# Side-chain replacements in a minibinder against SixA

The binder covered a largely helical surface of the phosphohistidine phosphatase SixA from Rheinheimera. Nonpolar side chains lay in the middle of this patch, with charged residues and an exposed stretch of loop around the edge.

Target sequence: MSVQTIYLLRHTKAEDRSVLRPDVDRCLVEKGRQQAMRIGNFVRRQQLQPDLVLTSPYPRALQTAMLVCASADVQTEVQETLWLSHGTAAKIQLEQIEQARADWPAKLLLVGHEPELSQLLALMLDCSANRLSIKKGTLVAVQYDAQAGWRLLWSLPCQLMR

Starting binder sequence: MSKREKNRIKQILFLFKQMLKLIDTGEISEKLFERFLRKISRYDKKIKNFKNGEVKSLDELKSFVAEQYKKYKKLL

Backbone model:
Amino acid sequence: MSVQTIYLLRHTKAEDRSVLRPDVDRCLVEKGRQQAMRIGNFVRRQQLQPDLVLTSPYPRALQTAMLVCASADVQTEVQETLWLSHGTAAKIQLEQIEQARADWPAKLLLVGHEPELSQLLALMLDCSANRLSIKKGTLVAVQYDAQAGWRLLWSLPCQLMR
Amino acid sequence: MSKREKNRIKQILFLFKQMLKLIDTGEISEKLFERFLRKISRYDKKIKNFKNGEVKSLDELKSFVAEQYKKYKKLL
Repeated sequence: MSVQTIYLLRHTKAEDRSVLRPDVDRCLVEKGRQQAMRIGNFVRRQQLQPDLVLTSPYPRALQTAMLVCASADVQTEVQETLWLSHGTAAKIQLEQIEQARADWPAKLLLVGHEPELSQLLALMLDCSANRLSIKKGTLVAVQYDAQAGWRLLWSLPCQLMR
Repeated sequence: MSKREKNRIKQILFLFKQMLKLIDTGEISEKLFERFLRKISRYDKKIKNFKNGEVKSLDELKSFVAEQYKKYKKLL
């Protein structure tokens, strides 16, 4: 089994919650768009180059994925993926990954939300989710190893990307 | 028009809107502009890029993107 790397990304800064804008409709704000462009530049400079990009269909996640890929010159289409939506149980997300990953390329990007991403990562690493904090715009690299299962390679918040 | 096609047009519109913002703030470069157009062309191959490596003014880039935005907006 070849090595497979999944990059997990929490969407960048979005509109605040308010009674005037339902949560599902919140979009990125200017700072969030700048963060997504910065992340994309990091992906390009470090040659991370995913060959499959899946995102929550929520606008804040989709917009993050689109800007990251445009800035990174990632050629594959950004695919909206319902099981990455906010509110999807992390166990379901892991089941979808385990069921599909044999058919996935060696490098892929998944864009989603908290608390789902920290809960998913906790399941992958066999640890408690309350020990994990994934700030908006944090990029996490996990890699599947046939002997150990999922391993955390690194976690990098947007402000540390050069 | 199918829901998938409408979503694709909305994504193209979003990318063009971001390009306009980058032009207005002076954060656009020729390479970044080309990267955005390449990404958009994956959704619609009919998007024509600038040819011959000619340097374009910021006004020319803005006019091109604004025209493309209006074109796709009408499809919704």

The 76-residue binder laid two helices across the target's Met37, Met66, Leu67 and Ala70, with its second helix also following the target loop from Asp73 onward. Each design was made from, and compared with, the best one so far, called the parent. All structures and changes in binding described here were computed, not measured.

## Design 1: Arg38Met

Arg38, in the binder's second helix, formed a salt bridge with the target's Asp73. Replacing it with methionine was predicted to weaken binding greatly, and no reliable pose emerged. Methionine is long but uncharged, so it probably offered the carboxylate too little. The parent was kept.

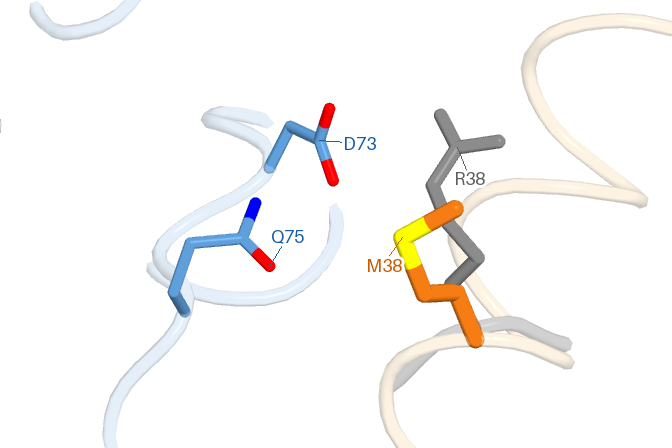
Arg38Met near the target's Asp73 and Gln75, with the old side chain gray, the new one orange and target residues blue. Throughout, dashed lines are the polar contacts of just the one model drawn; the text counts only contacts that most of the models share.

## Design 2: Gln18Lys

Gln18, in the first helix, rested against the target's Leu67. With lysine there, computed binding fell sharply and the replacement was dropped. The binder could not be placed with confidence, perhaps because a charge is costly beside a nonpolar patch.

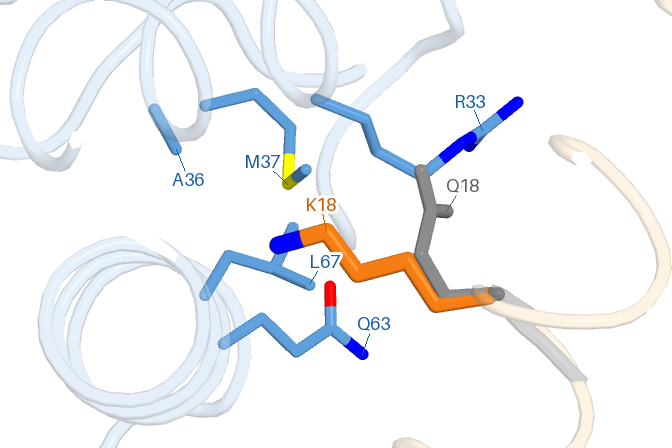
Gln18Lys laid onto the parent's pose, near the target's Arg33, Met37 and Leu67.

## Design 3: Tyr43Met

Tyr43 of the second helix lay against the target's Glu77. Predicted binding was much improved by methionine, and this design became the parent. Met43 only grazed the target's Met66. Elsewhere, the binder's Arg42 gained a hydrogen bond to the backbone of target Val74, while its Lys39 lost one to that of Thr76. A slimmer side chain may have let the helix settle differently along the loop.

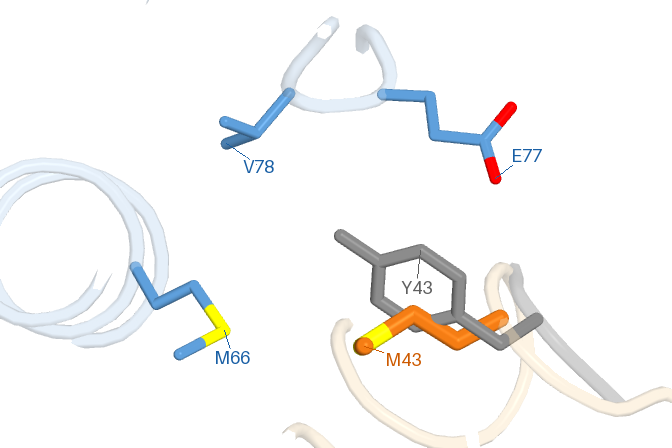
Tyr43Met with the target's Met66, Glu77 and Val78.

## Design 4: Thr25Lys

Thr25, in the first helix, had no lasting contact with the target. Lysine was expected to help, and it was carried forward. It formed a salt bridge with the target's Glu30, apparently supplying the reach and charge that threonine lacked.

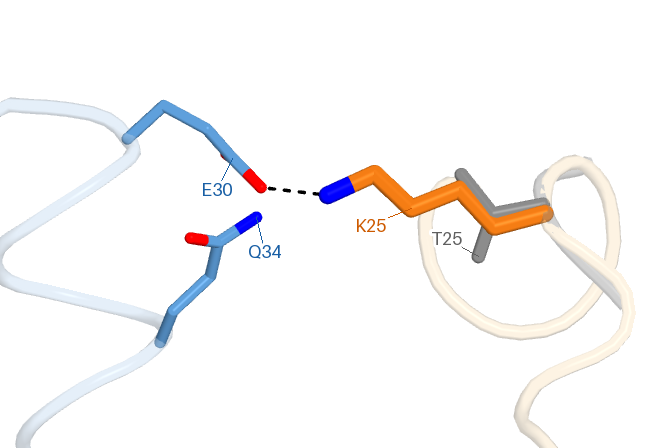
Thr25Lys with the target's Glu30 and Gln34.

## Design 5: Arg35Trp

Arg35 of the second helix lay against the target's Asp73 and similarly charged Arg44, and hydrogen-bonded to the backbone of Ser71. Tryptophan was predicted to be very damaging and was not kept. No dependable pose was found. Any relief from charge repulsion was probably outweighed by fitting a rigid ring where a flexible hydrogen-bond donor had been.

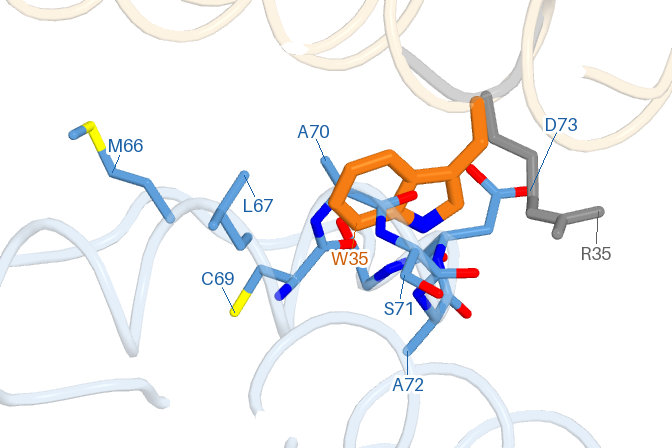
Arg35Trp laid onto the parent's pose, beside target residues including Ala70, Ser71 and Asp73.

## Design 6: Phe36Tyr

Phe36, also in the second helix, sat on the target's Met37, Leu67 and Ala70. Computed binding went down with tyrosine, so phenylalanine stayed. Tyr36 hydrogen-bonded to the target's Ser71, but both it and the binder's Leu32 lost touch with Met37, which the binder's Leu22 now met. The new bond seemingly did not repay the disturbed packing.

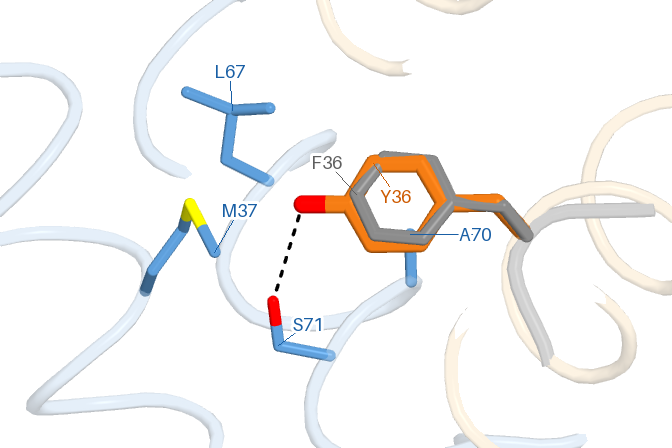
Phe36Tyr with the target's Met37, Leu67, Ala70 and Ser71.

## Design 7: Arg38Asn

The binder's Arg38, still paired with the target's Asp73, was replaced by asparagine. Predicted binding was reduced and the parent stood. Asn38 hardly reached Asp73, and the binder's Lys39 came away from the target's Met66 and Cys69. The short, neutral amide appeared a poor substitute for the salt bridge here.

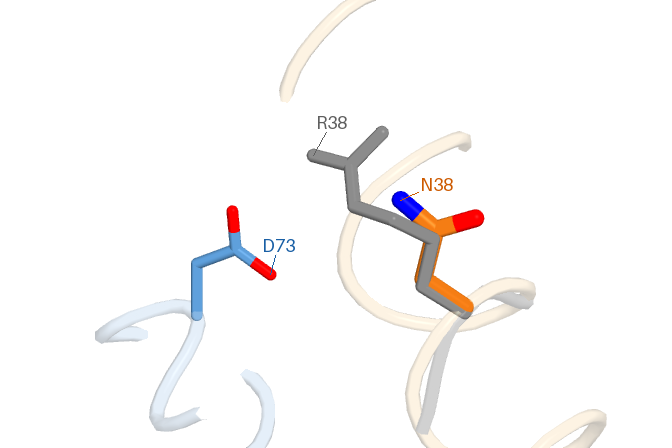
Arg38Asn with the target's Asp73.

## Design 8: Lys21Glu

Lys21 of the first helix sat near another positive charge, the target's Arg33. Reversing its charge left predicted binding essentially unchanged, and the replacement was not adopted. Glu21 formed a salt bridge with Arg33 but also lay close to the target's Glu30, so one repulsion may simply have been traded for another.

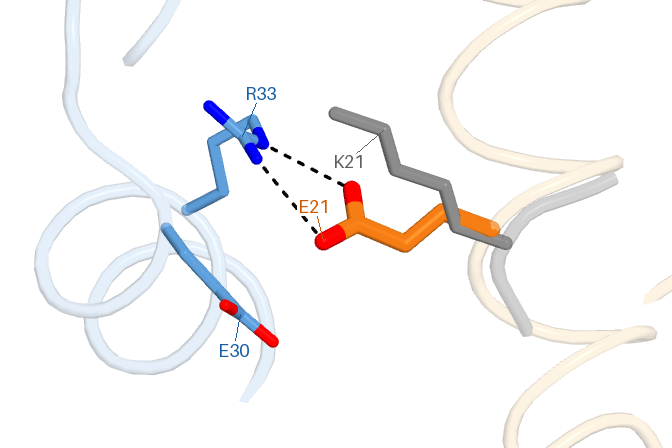
Lys21Glu with the target's Glu30 and Arg33.

## Design 9: Arg38Ser

Serine took the place of the binder's Arg38, the partner of target Asp73. This was expected to hurt considerably, and arginine was retained. Ser38 made no consistent target contact, presumably being too short to reach the carboxylate.

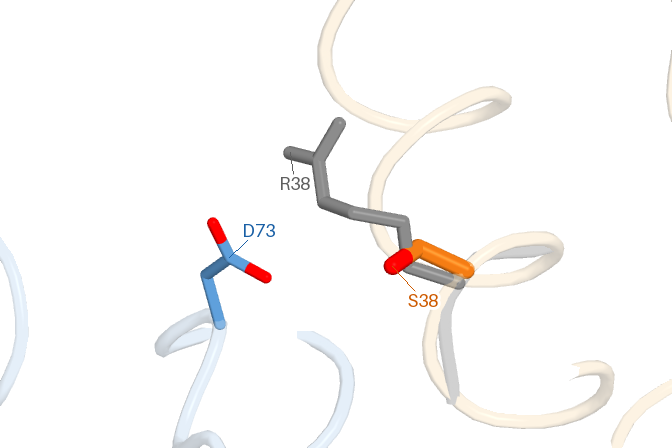
Arg38Ser with the target's Asp73.

## Design 10: Gln11Arg, Ile12Val and Lys39Ala

In the first helix, Gln11 touched the target's Leu62 and Met66 and hydrogen-bonded to Glu80, while Ile12 had no steady contact. Lys39, in the second, lay on the target's Met66, Cys69 and Ala70. Together the three replacements were predicted to strengthen binding, giving a new parent.

Arg11 stayed on Met66, formed a salt bridge with Glu80 and hydrogen-bonded to the backbone of target Val78. Val12 remained out of contact, and Ala39 touched only Ala70. The binder's Leu22, Arg42 and Met43 gained contacts with the target's Met37, Thr76 and Glu77, respectively. Both the new charge pair and a closer fit could have contributed, but no replacement can be credited alone.

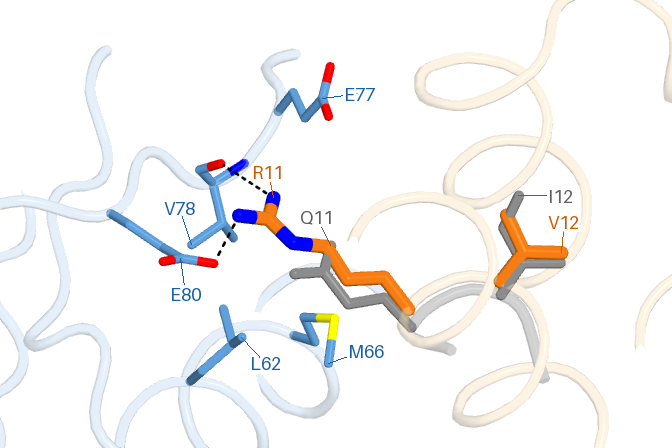
Gln11Arg and Ile12Val near the target's Met66, Val78 and Glu80.

## Design 11: Leu22Ala

Leu22 of the first helix now leaned on the target's Met37. Trimming it to alanine sent computed binding steeply down, so leucine remained. Ala22 lost the contact and the binder shifted, pulling its Leu32 and Phe36 off Met37 and its Leu15 off the target's Met66. Leucine's bulk probably supported the whole nonpolar cluster.

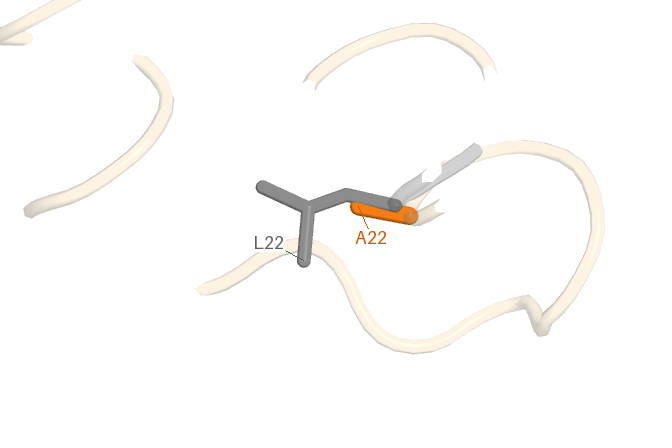
Leu22Ala, with the old binder laid onto the new pose and no target residue close enough to draw.

## Design 12: Gln18Val

The binder's Gln18, still against the target's Leu67, was replaced by valine. This was predicted to be tolerated, with no clear gain, and the parent was kept. Val18 touched both Leu67 and the target's Met37, while the binder's Leu32 lost Met37. Considered alongside lysine, valine suggested that this site accepts neutral side chains more readily than a positive one.

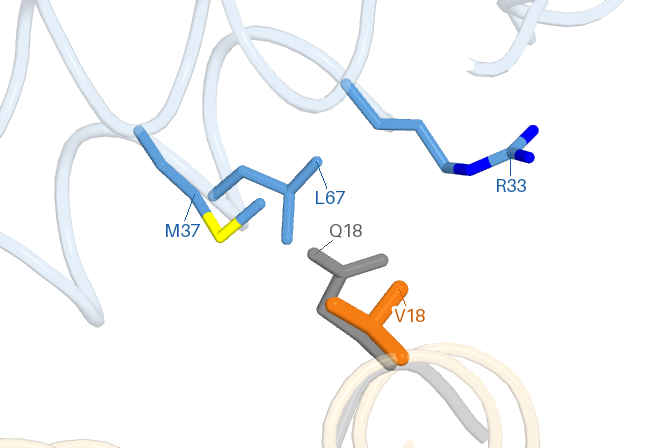
Gln18Val with the target's Arg33, Met37 and Leu67.

## Design 13: Arg38Asn

Asparagine again replaced the binder's Arg38 opposite target Asp73, now in the parent from design 10. Computed binding stayed about level, and arginine was left in place. This time Asn38 hydrogen-bonded to Asp73, and the binder's Arg42 formed a salt bridge with it. These contacts may have compensated, illustrating how a replacement's effect can depend on the surrounding sequence.

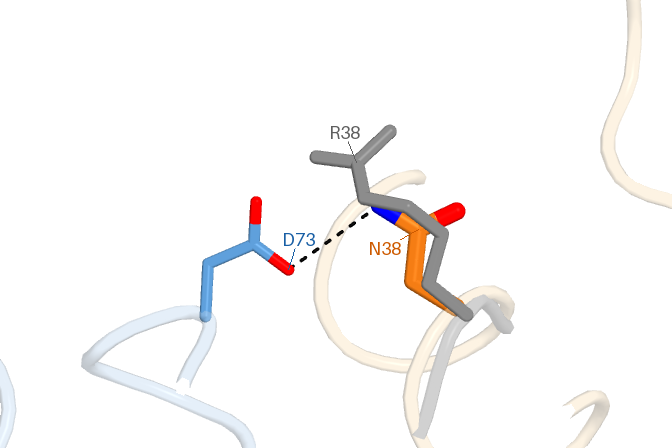
Arg38Asn in the later parent, with the target's Asp73.

## Design 14: Arg38Trp

Tryptophan was substituted for the binder's Arg38, which bridged to the target's Asp73. Predicted binding was greatly reduced and the design was set aside. Trp38 merely brushed the target's Gln75 and the pose moved, costing the binder's Arg35 and Arg42 their hydrogen bonds to the target backbone at Ser71 and Val74. Like methionine and serine, the ring apparently failed to engage Asp73.

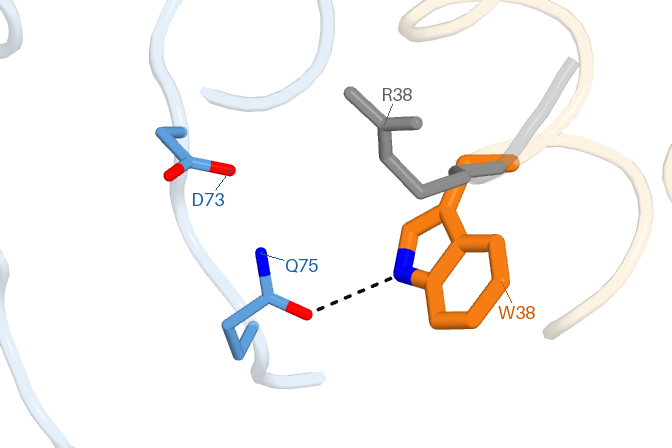
Arg38Trp with the target's Asp73 and Gln75.

## Design 15: Ala39Thr

Ala39 of the second helix faced the target's Ala70. Threonine was predicted to weaken binding markedly and was discarded. It still touched Ala70, but the binder moved, and its Leu32, Arg42 and Met43 lost the target's Met37, Thr76 and Glu77, respectively. Since the longer lysine had fitted earlier, branching next to the backbone was a likelier problem than size.

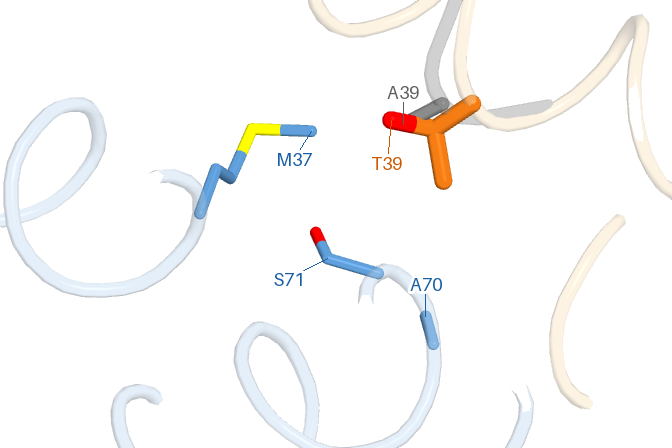
Ala39Thr near the target's Met37, Ala70 and Ser71, with the old binder laid onto the new pose.

## Design 16: Phe14Met

Phe14 of the first helix covered the target's Gln63, Met66 and Leu67. Methionine was expected to hurt badly and was not taken up. No trustworthy pose was obtained, suggesting that a flexible nonpolar chain could not stand in for the broad, flat ring.

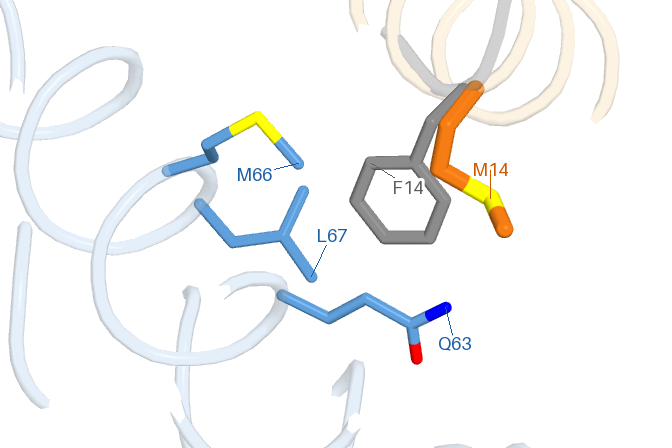
Phe14Met laid onto the parent's pose, with the target's Gln63, Met66 and Leu67.

## The final design and what SixA favors

Design 10 was the best overall, carrying Gln11Arg, Ile12Val, Thr25Lys, Lys39Ala and Tyr43Met. Its interface was modelled confidently, and its predicted binding was much stronger than that of the starting binder.

Final binder sequence: MSKREKNRIKRVLFLFKQMLKLIDKGEISEKLFERFLRAISRMDKKIKNFKNGEVKSLDELKSFVAEQYKKYKKLL

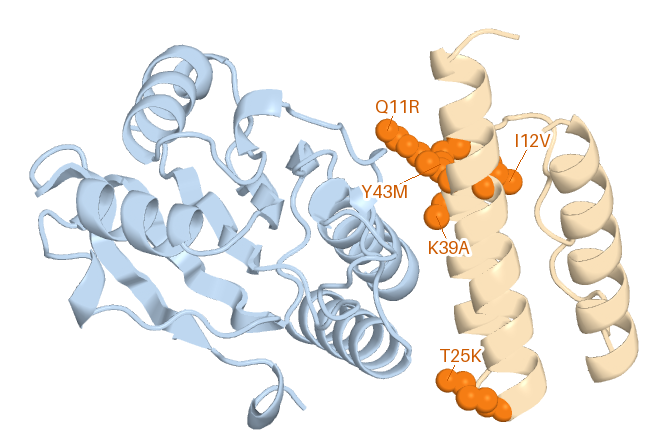
The final complex, with the target pale blue, the binder pale orange and the side chains that differ from the start as orange spheres.

The predictions favor a nonpolar center over the target's Met37, Met66, Leu67 and Ala70, carried by phenylalanine at binder positions 14 and 36 and leucine at 22, with Leu15 and Leu32 alongside. They prefer methionine to tyrosine at binder position 43 and alanine to threonine at 39, and accept glutamine or valine at 18.

Around that center, they favor long, positive binder side chains facing target carboxylates: Lys25 for Glu30, Arg38 for Asp73 and, with less direct evidence, Arg11 for Glu80 and Arg8 for Glu77. The binder's Arg35 and Arg42 add hydrogen bonds to the target backbone.

The predictions argue against shrinking the binder's Leu22, removing the ring of Phe14, adding a hydroxyl to Phe36, or placing lysine at 18 or tryptophan at 35. At binder position 38, they disfavor any side chain that leaves the target's Asp73 without a polar partner.